The target is a bacterial DUF5615 family PIN-like protein: MKILLDHNLDRRLKNSLSDFECWTTQEMGWSNAQNGELLSLAEVEGFAVLLTADANIKAQQNLSGRLISVLVLRALNNRLVTHIEMLEDVRSELSKIRKGEVVEIFHR

The starting design is a 68-residue minibinder: QQGEETEEERELREMYARLIEMLRALRRMGSPEAARAYRRGLRLLEELARALGEAAYARRRRRRQQQQ

Co-folded model of the target and the binder:
Amino acid sequence: MKILLDHNLDRRLKNSLSDFECWTTQEMGWSNAQNGELLSLAEVEGFAVLLTADANIKAQQNLSGRLISVLVLRALNNRLVTHIEMLEDVRSELSKIRKGEVVEIFHR
Amino acid sequence: QQGEETEEERELREMYARLIEMLRALRRMGSPEAARAYRRGLRLLEELARALGEAAYARRRRRRQQQQ
């Protein structure tokens, strides 16, 4: 499963996801791509999931026709340690996420 | 039970898959012309995704209304 980390995530989060093939938007050269374009780029490159902190994507995008899914990290802050604490929930959702879904994971 | 795709949805999904294959080929070519076509194709892919999402939403609405 190929996972794309959105540019609103700390790039170091990738180091805690070494059990997956994980790439950052910076590594792909997509740092300036907006959500619709980013999702299209990621689909063409064979990414299965976009991991993001952008809470607006669920309201802005209808992904039901797409091949890529989105996992949104929702927390009071977007610090690296906060997102690392969510990774067990991320792994759980990755095992059951369907194509074209937007799933939100909430940090306590 | 899962809802069946409409003929429109199936046609759009086939176009979507073909466009992805074309975009992958354009990306490998490396010419300035291919790069411009790739960027235009990405915009078209986004439009097809929107159309698919709208078609799927309309189908789900019809099913929900029939169950009531």

Two binder helices meet the target. From the first, Tyr16 hydrogen-bonds to target Glu43, Leu23 rests on target Val44, Arg24 hydrogen-bonds to the backbone of both, and Arg27 forms a salt bridge with target Glu45. From the second, Tyr38, Leu42, Leu45 and Glu46 cover target Gly36, Ser40 and Leu41, while Ala49 and Leu52 meet the target's loop at Arg66 and Gly65.

All structures and changes in binding here are computed, not measured. Mutations always refer to the binder.

## Mutant 1: A56L

Q: What does A56L do in the second helix?

A: The modelled interface improves. Ala56 only grazes target Ser64, whereas leucine rests against it, probably filling space beside the loop. This becomes the working design.

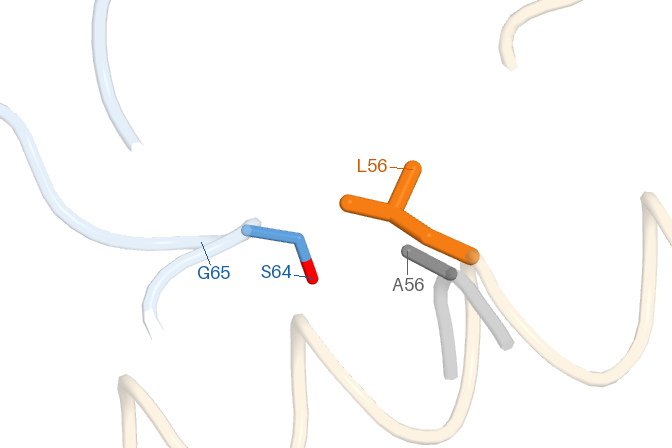
A56L beside target Ser64 and Gly65, with the old side chain gray, the new one orange and target residues blue. The close-ups each come from a single predicted structure, whose polar contacts are dashed; only those that persist from model to model count as bonds in the text.

## Mutant 2: E46M

Q: What happens when E46M removes a charge from the second helix?

A: The predicted effect is strongly negative. Glu46 lies against target Gly36, but the methionine mutant has no reliable placement, so contacts cannot explain the result. Glu46 stays.

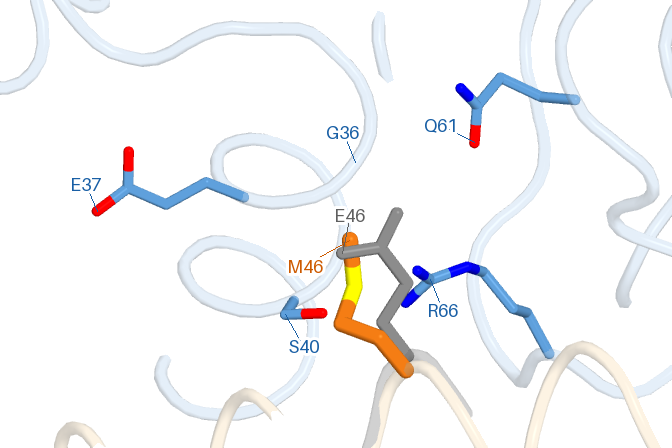
E46M overlaid on the earlier pose, near target Gly36, Glu37, Ser40, Gln61 and Arg66.

## Mutant 3: L23F and R27L

Q: How do L23F and R27L fare in the first helix?

A: The modelled interface deteriorates sharply. Phe23 keeps the contact with target Val44, and binder Leu27 and Ile20 join it there. However, the salt bridge to target Glu45 disappears, and binder Leu42 leaves target Ser40. Added hydrophobic contact may not repay the lost charge pair, though neither mutation is isolated. Both are dropped.

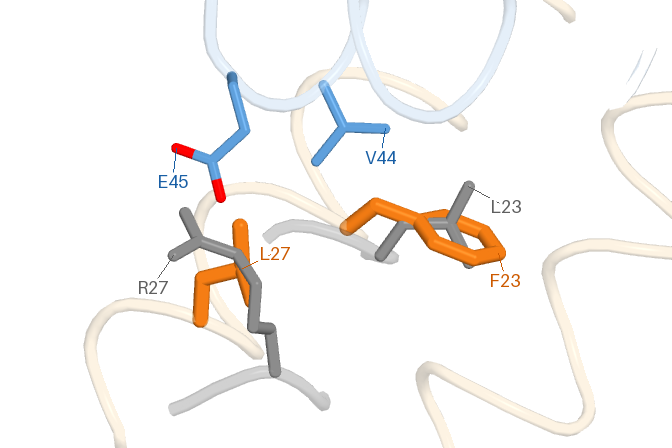
L23F and R27L beside target Val44 and Glu45.

## Mutant 4: R24I and G53N

Q: What follows from R24I and G53N, one in each helix?

A: The predicted effect is very negative, and the pose is uncertain. Isoleucine cannot make Arg24's side-chain hydrogen bonds, while asparagine adds bulk where Gly53 skims target Asn62, Ser64 and Gly65. Either could be responsible, and neither is kept.

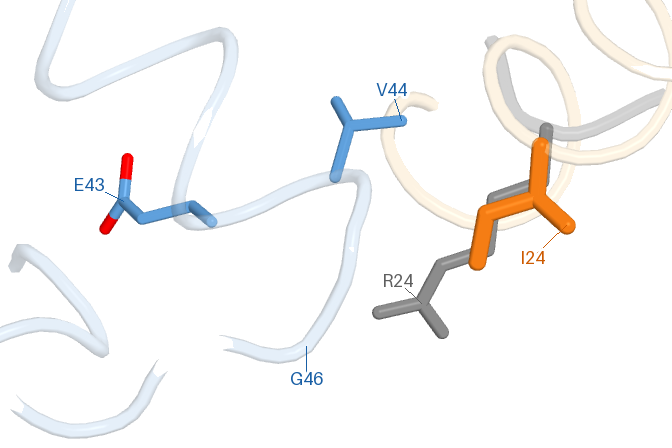
R24I near target Glu43, Val44 and Gly46.

## Mutant 5: R24Y

Q: What does an aromatic ring do in R24Y?

A: The modelled interface deteriorates greatly, with no dependable pose. Tyrosine's rigid ring and hydroxyl probably cannot reproduce arginine's bonds to the backbone of target Glu43 and Val44. Arg24 stays.

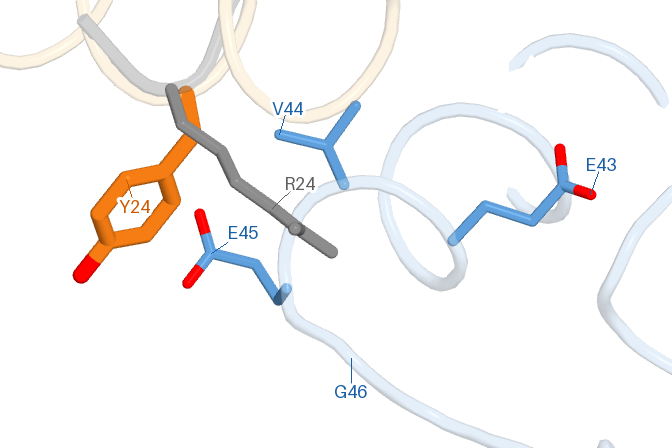
R24Y near target Glu43, Val44, Glu45 and Gly46.

## Mutant 6: R27Y

Q: And the same exchange one turn along, R27Y?

A: Its predicted effect is strongly negative, and the binder's placement is unclear. Neutral tyrosine cannot form Arg27's salt bridge with target Glu45, a plausible cause. The mutation is discarded.

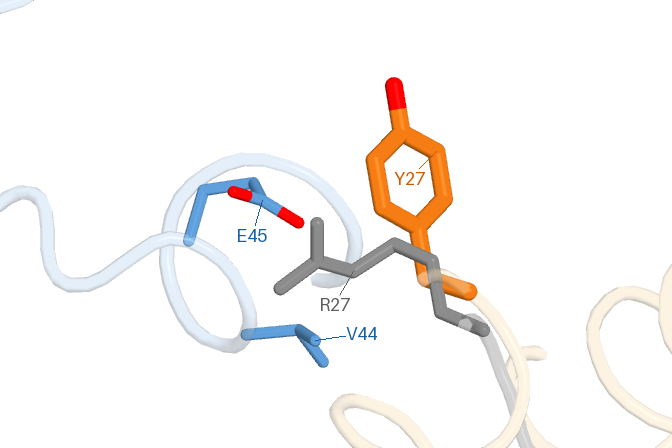
R27Y beside target Val44 and Glu45.

## Mutant 7: R24K and L42V

Q: What comes of the conservative pair R24K and L42V?

A: The modelled interface deteriorates markedly. Lys24 keeps the charge and touches target Val44, but loses the backbone hydrogen bonds. Val42, shorter than leucine, reaches target Leu41 but no longer Ser40. Either loss may matter, and both mutations are dropped.

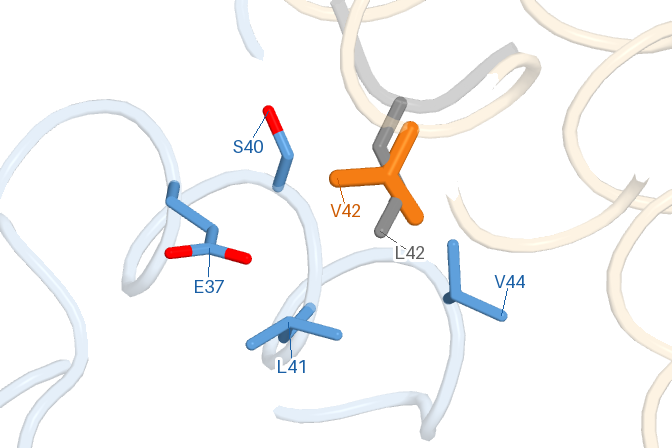
L42V beside target Glu37, Ser40, Leu41 and Val44.

## Mutant 8: Y16W and L56A

Q: What results from combining Y16W with L56A?

A: The predicted effect is heavily negative, with no trustworthy pose. In the working design, Tyr16 hydrogen-bonds to target Glu43 and Arg66 and touches target Leu67. Tryptophan is larger and lacks the hydroxyl, while Ala56 removes the leucine that meets target Ser64. Their effects cannot be separated, and neither is kept.

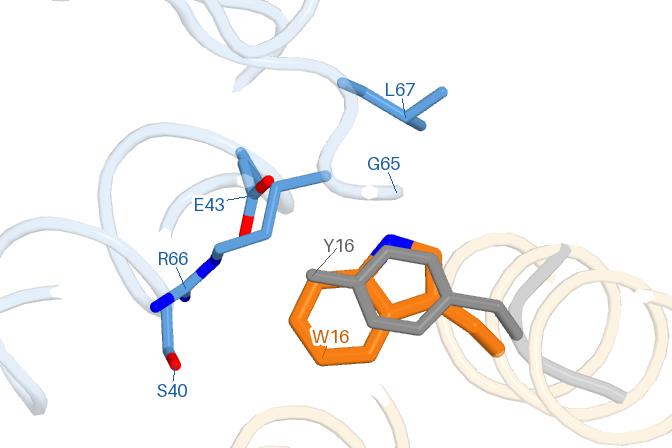
Y16W among target Ser40, Glu43, Gly65, Arg66 and Leu67.

## Mutant 9: R24G

Q: What if R24G removes the side chain altogether?

A: The modelled interface deteriorates, though less than in the other mutants at this position. Gly24 loses the hydrogen bonds and only brushes target Val44. Perhaps an empty space is easier to accommodate than an ill-fitting side chain. Arg24 remains.

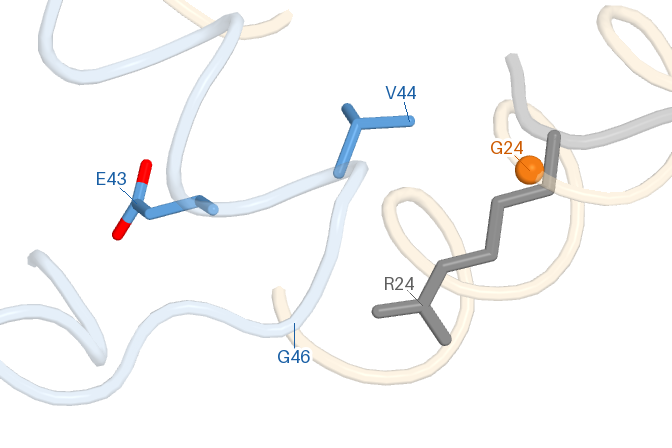
R24G near target Glu43, Val44 and Gly46.

## Mutant 10: R27K and A49Q

Q: How does the binder respond to R27K with A49Q?

A: The predicted effect is sharply negative, and no clear pose emerges. Lysine could in principle still pair with target Glu45, while glutamine adds bulk where Ala49 meets target Arg66. The cause is unresolved, and both are discarded.

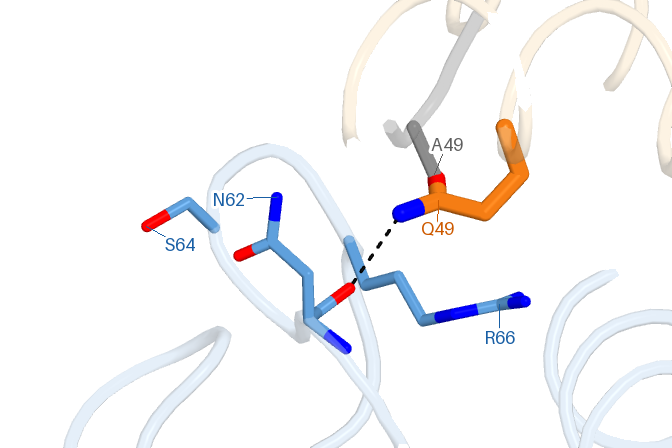
A49Q near target Asn62, Ser64 and Arg66.

## Mutant 11: Y57D

Q: What does Y57D do farther along the second helix?

A: The predicted effect is positive. Tyr57 has no consistent contact with the target, whereas Asp57 hydrogen-bonds to target Asn62. A short carboxylate suits an asparagine amide and likely helps anchor this end. The working design now carries A56L and Y57D.

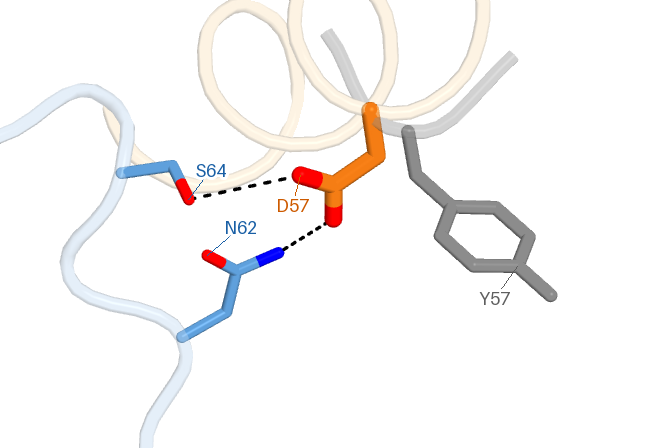
Y57D beside target Asn62 and Ser64.

## Mutant 12: A49Q

Q: What does A49Q do by itself?

A: The modelled interface deteriorates severely. Gln49 keeps the contact with target Arg66 and adds hydrogen bonds to the backbone of target Asn62 and Ser64. Yet binder Leu45 leaves target Ser40, and binder Glu46 leaves target Gly36. The longer side chain seems to gain local bonds by displacing its helix. Ala49 stays.

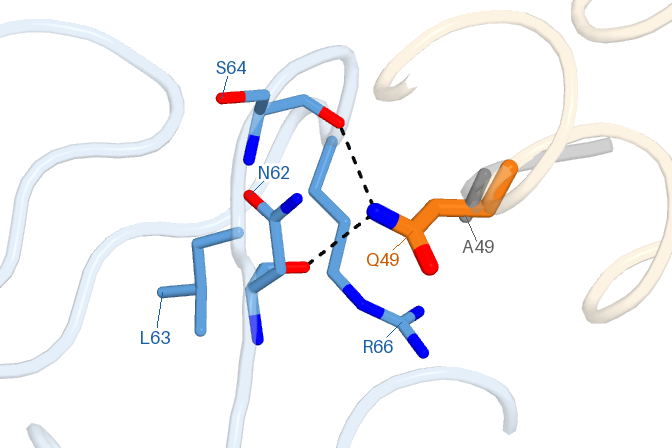
A49Q beside target Asn62, Leu63, Ser64 and Arg66.

## Mutant 13: G53E

Q: What happens when G53E places a charge by the target's loop?

A: The predicted effect is strongly negative. Gly53 lightly touches target Asn62, Ser64 and Gly65, while Glu53 rests on Asn62 alone. Glycine may allow a close approach that glutamate obstructs, and it is retained.

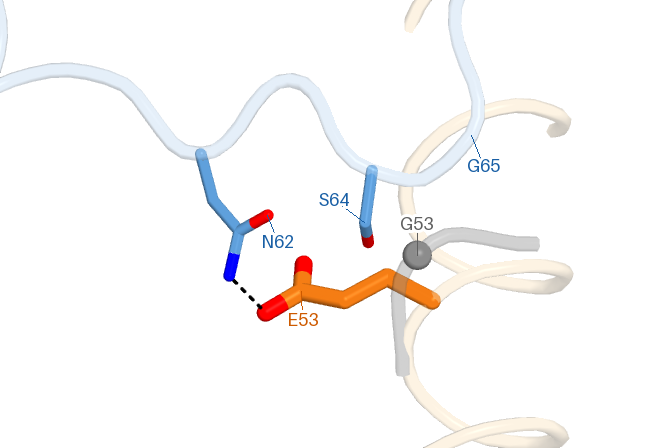
G53E beside target Asn62, Ser64 and Gly65.

## Mutant 14: L42F

Q: How does a larger hydrophobic residue fare in L42F?

A: The modelled interface deteriorates greatly. Phe42 adds target Glu37 to leucine's contacts with Ser40 and Leu41, but binder Tyr38, Leu45 and Glu46 lose their hold on target Leu41, Ser40 and Gly36, respectively. The ring probably props the helix away. Leu42 stays.

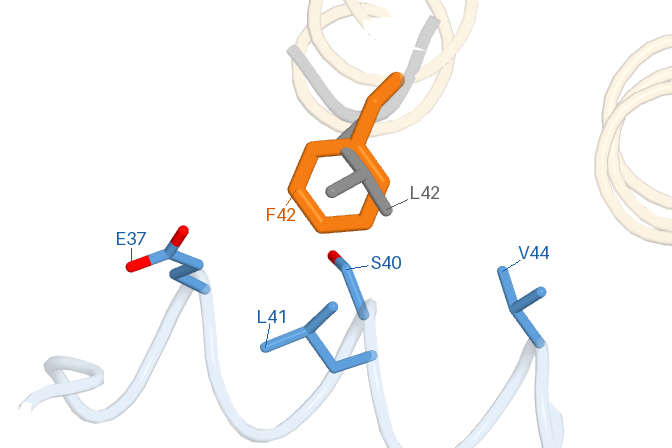
L42F beside target Glu37, Ser40, Leu41 and Val44.

## Mutant 15: E46M and L56A

Q: What do E46M and L56A do together, with Asp57 present?

A: The modelled interface improves. Met46 lies against target Glu37 instead of Gly36, and Ala56 just grazes target Asn62 and Ser64. In the first helix, Arg13 gains contact with target Gly65, Ile20 meets target Glu43, and Tyr16 hydrogen-bonds to target Ser40. Meanwhile, binder Tyr16, Tyr38 and Leu42 let go of target Leu67, Leu41 and Ser40, respectively.

The binder appears to settle differently, perhaps helped by removing a negative charge near target Glu37. Neither mutation can take sole credit, and E46M's earlier result suggests that context matters. Both enter the working design.

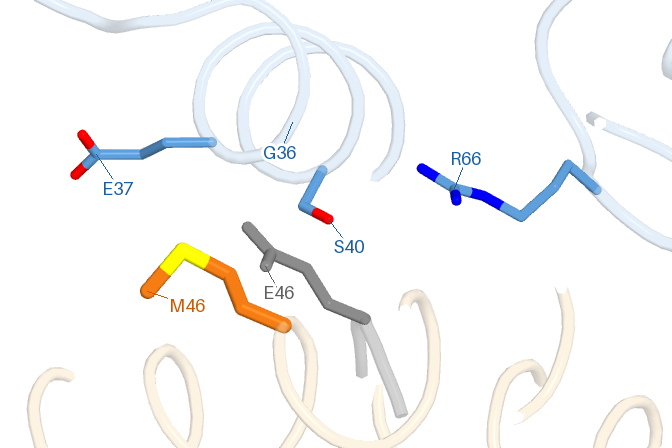
E46M beside target Gly36, Glu37, Ser40 and Arg66.

## Mutant 16: G53E

Q: How does G53E behave in this background?

A: Again the predicted effect is very negative. Where Gly53 skims target Asn62, Glu53 presses on it and forms a salt bridge with target Arg66. But binder Tyr16 no longer rests on that arginine, and binder Leu52 leaves target Gly65. The added bulk apparently costs more than the charge pair offers. Gly53 stays.

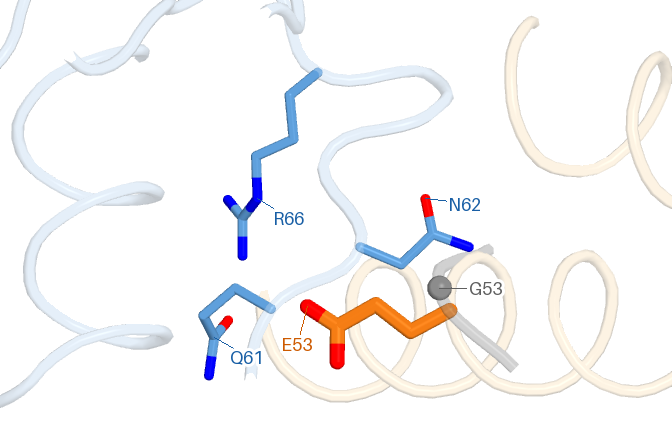
G53E beside target Gln61, Asn62 and Arg66.

## Mutant 17: A49Q

Q: What does A49Q do alongside Met46?

A: The modelled interface deteriorates sharply, leaving the pose in doubt. Ala49 only lightly touches target Ser40 and Arg66, but there may still be too little room for glutamine. Alanine is kept.

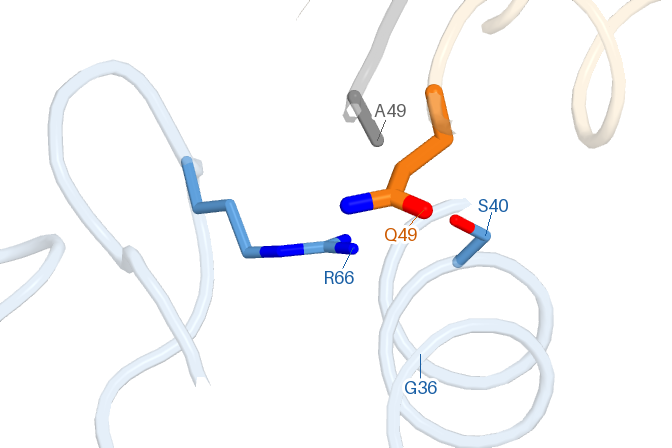
A49Q near target Gly36, Ser40 and Arg66.

## The final design

The best design overall is mutant 15: QQGEETEEERELREMYARLIEMLRALRRMGSPEAARAYRRGLRLLMELARALGEAADARRRRRRQQQQ

It differs from the start by E46M and Y57D, with position 56 back to alanine. Its modelled interface is greatly improved and confidently predicted.

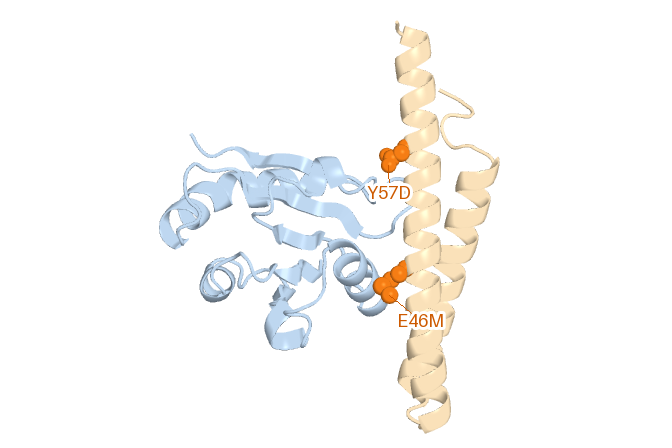
The final complex, with the target pale blue, the binder pale orange and side chains that differ from the start as orange spheres.

## What this target wants

Against the target's helix, the predictions favor binder Arg24 for the backbone of target Glu43 and Val44, and binder Arg27 for the charge of target Glu45. Binder Tyr16 links target Ser40, Glu43 and Arg66 through hydrogen bonds. Binder Ile20, Leu23 and Tyr38 surround target Val44 with hydrophobic surface, while binder Leu42 and Leu45 cover target Leu41 and Ser40.

At the target's loop, the favored binder has Arg13 and Leu52 against target Gly65, small residues at 49 and 53, and Asp57 bonded to target Asn62. Binder Met46 suits target Glu37 in the company of Ala56 and Asp57.

The predictions argue against replacing binder Arg24 or Arg27, placing phenylalanine at binder position 42, or enlarging binder Ala49 or Gly53. Here, a new contact is a poor trade when it displaces its neighbors.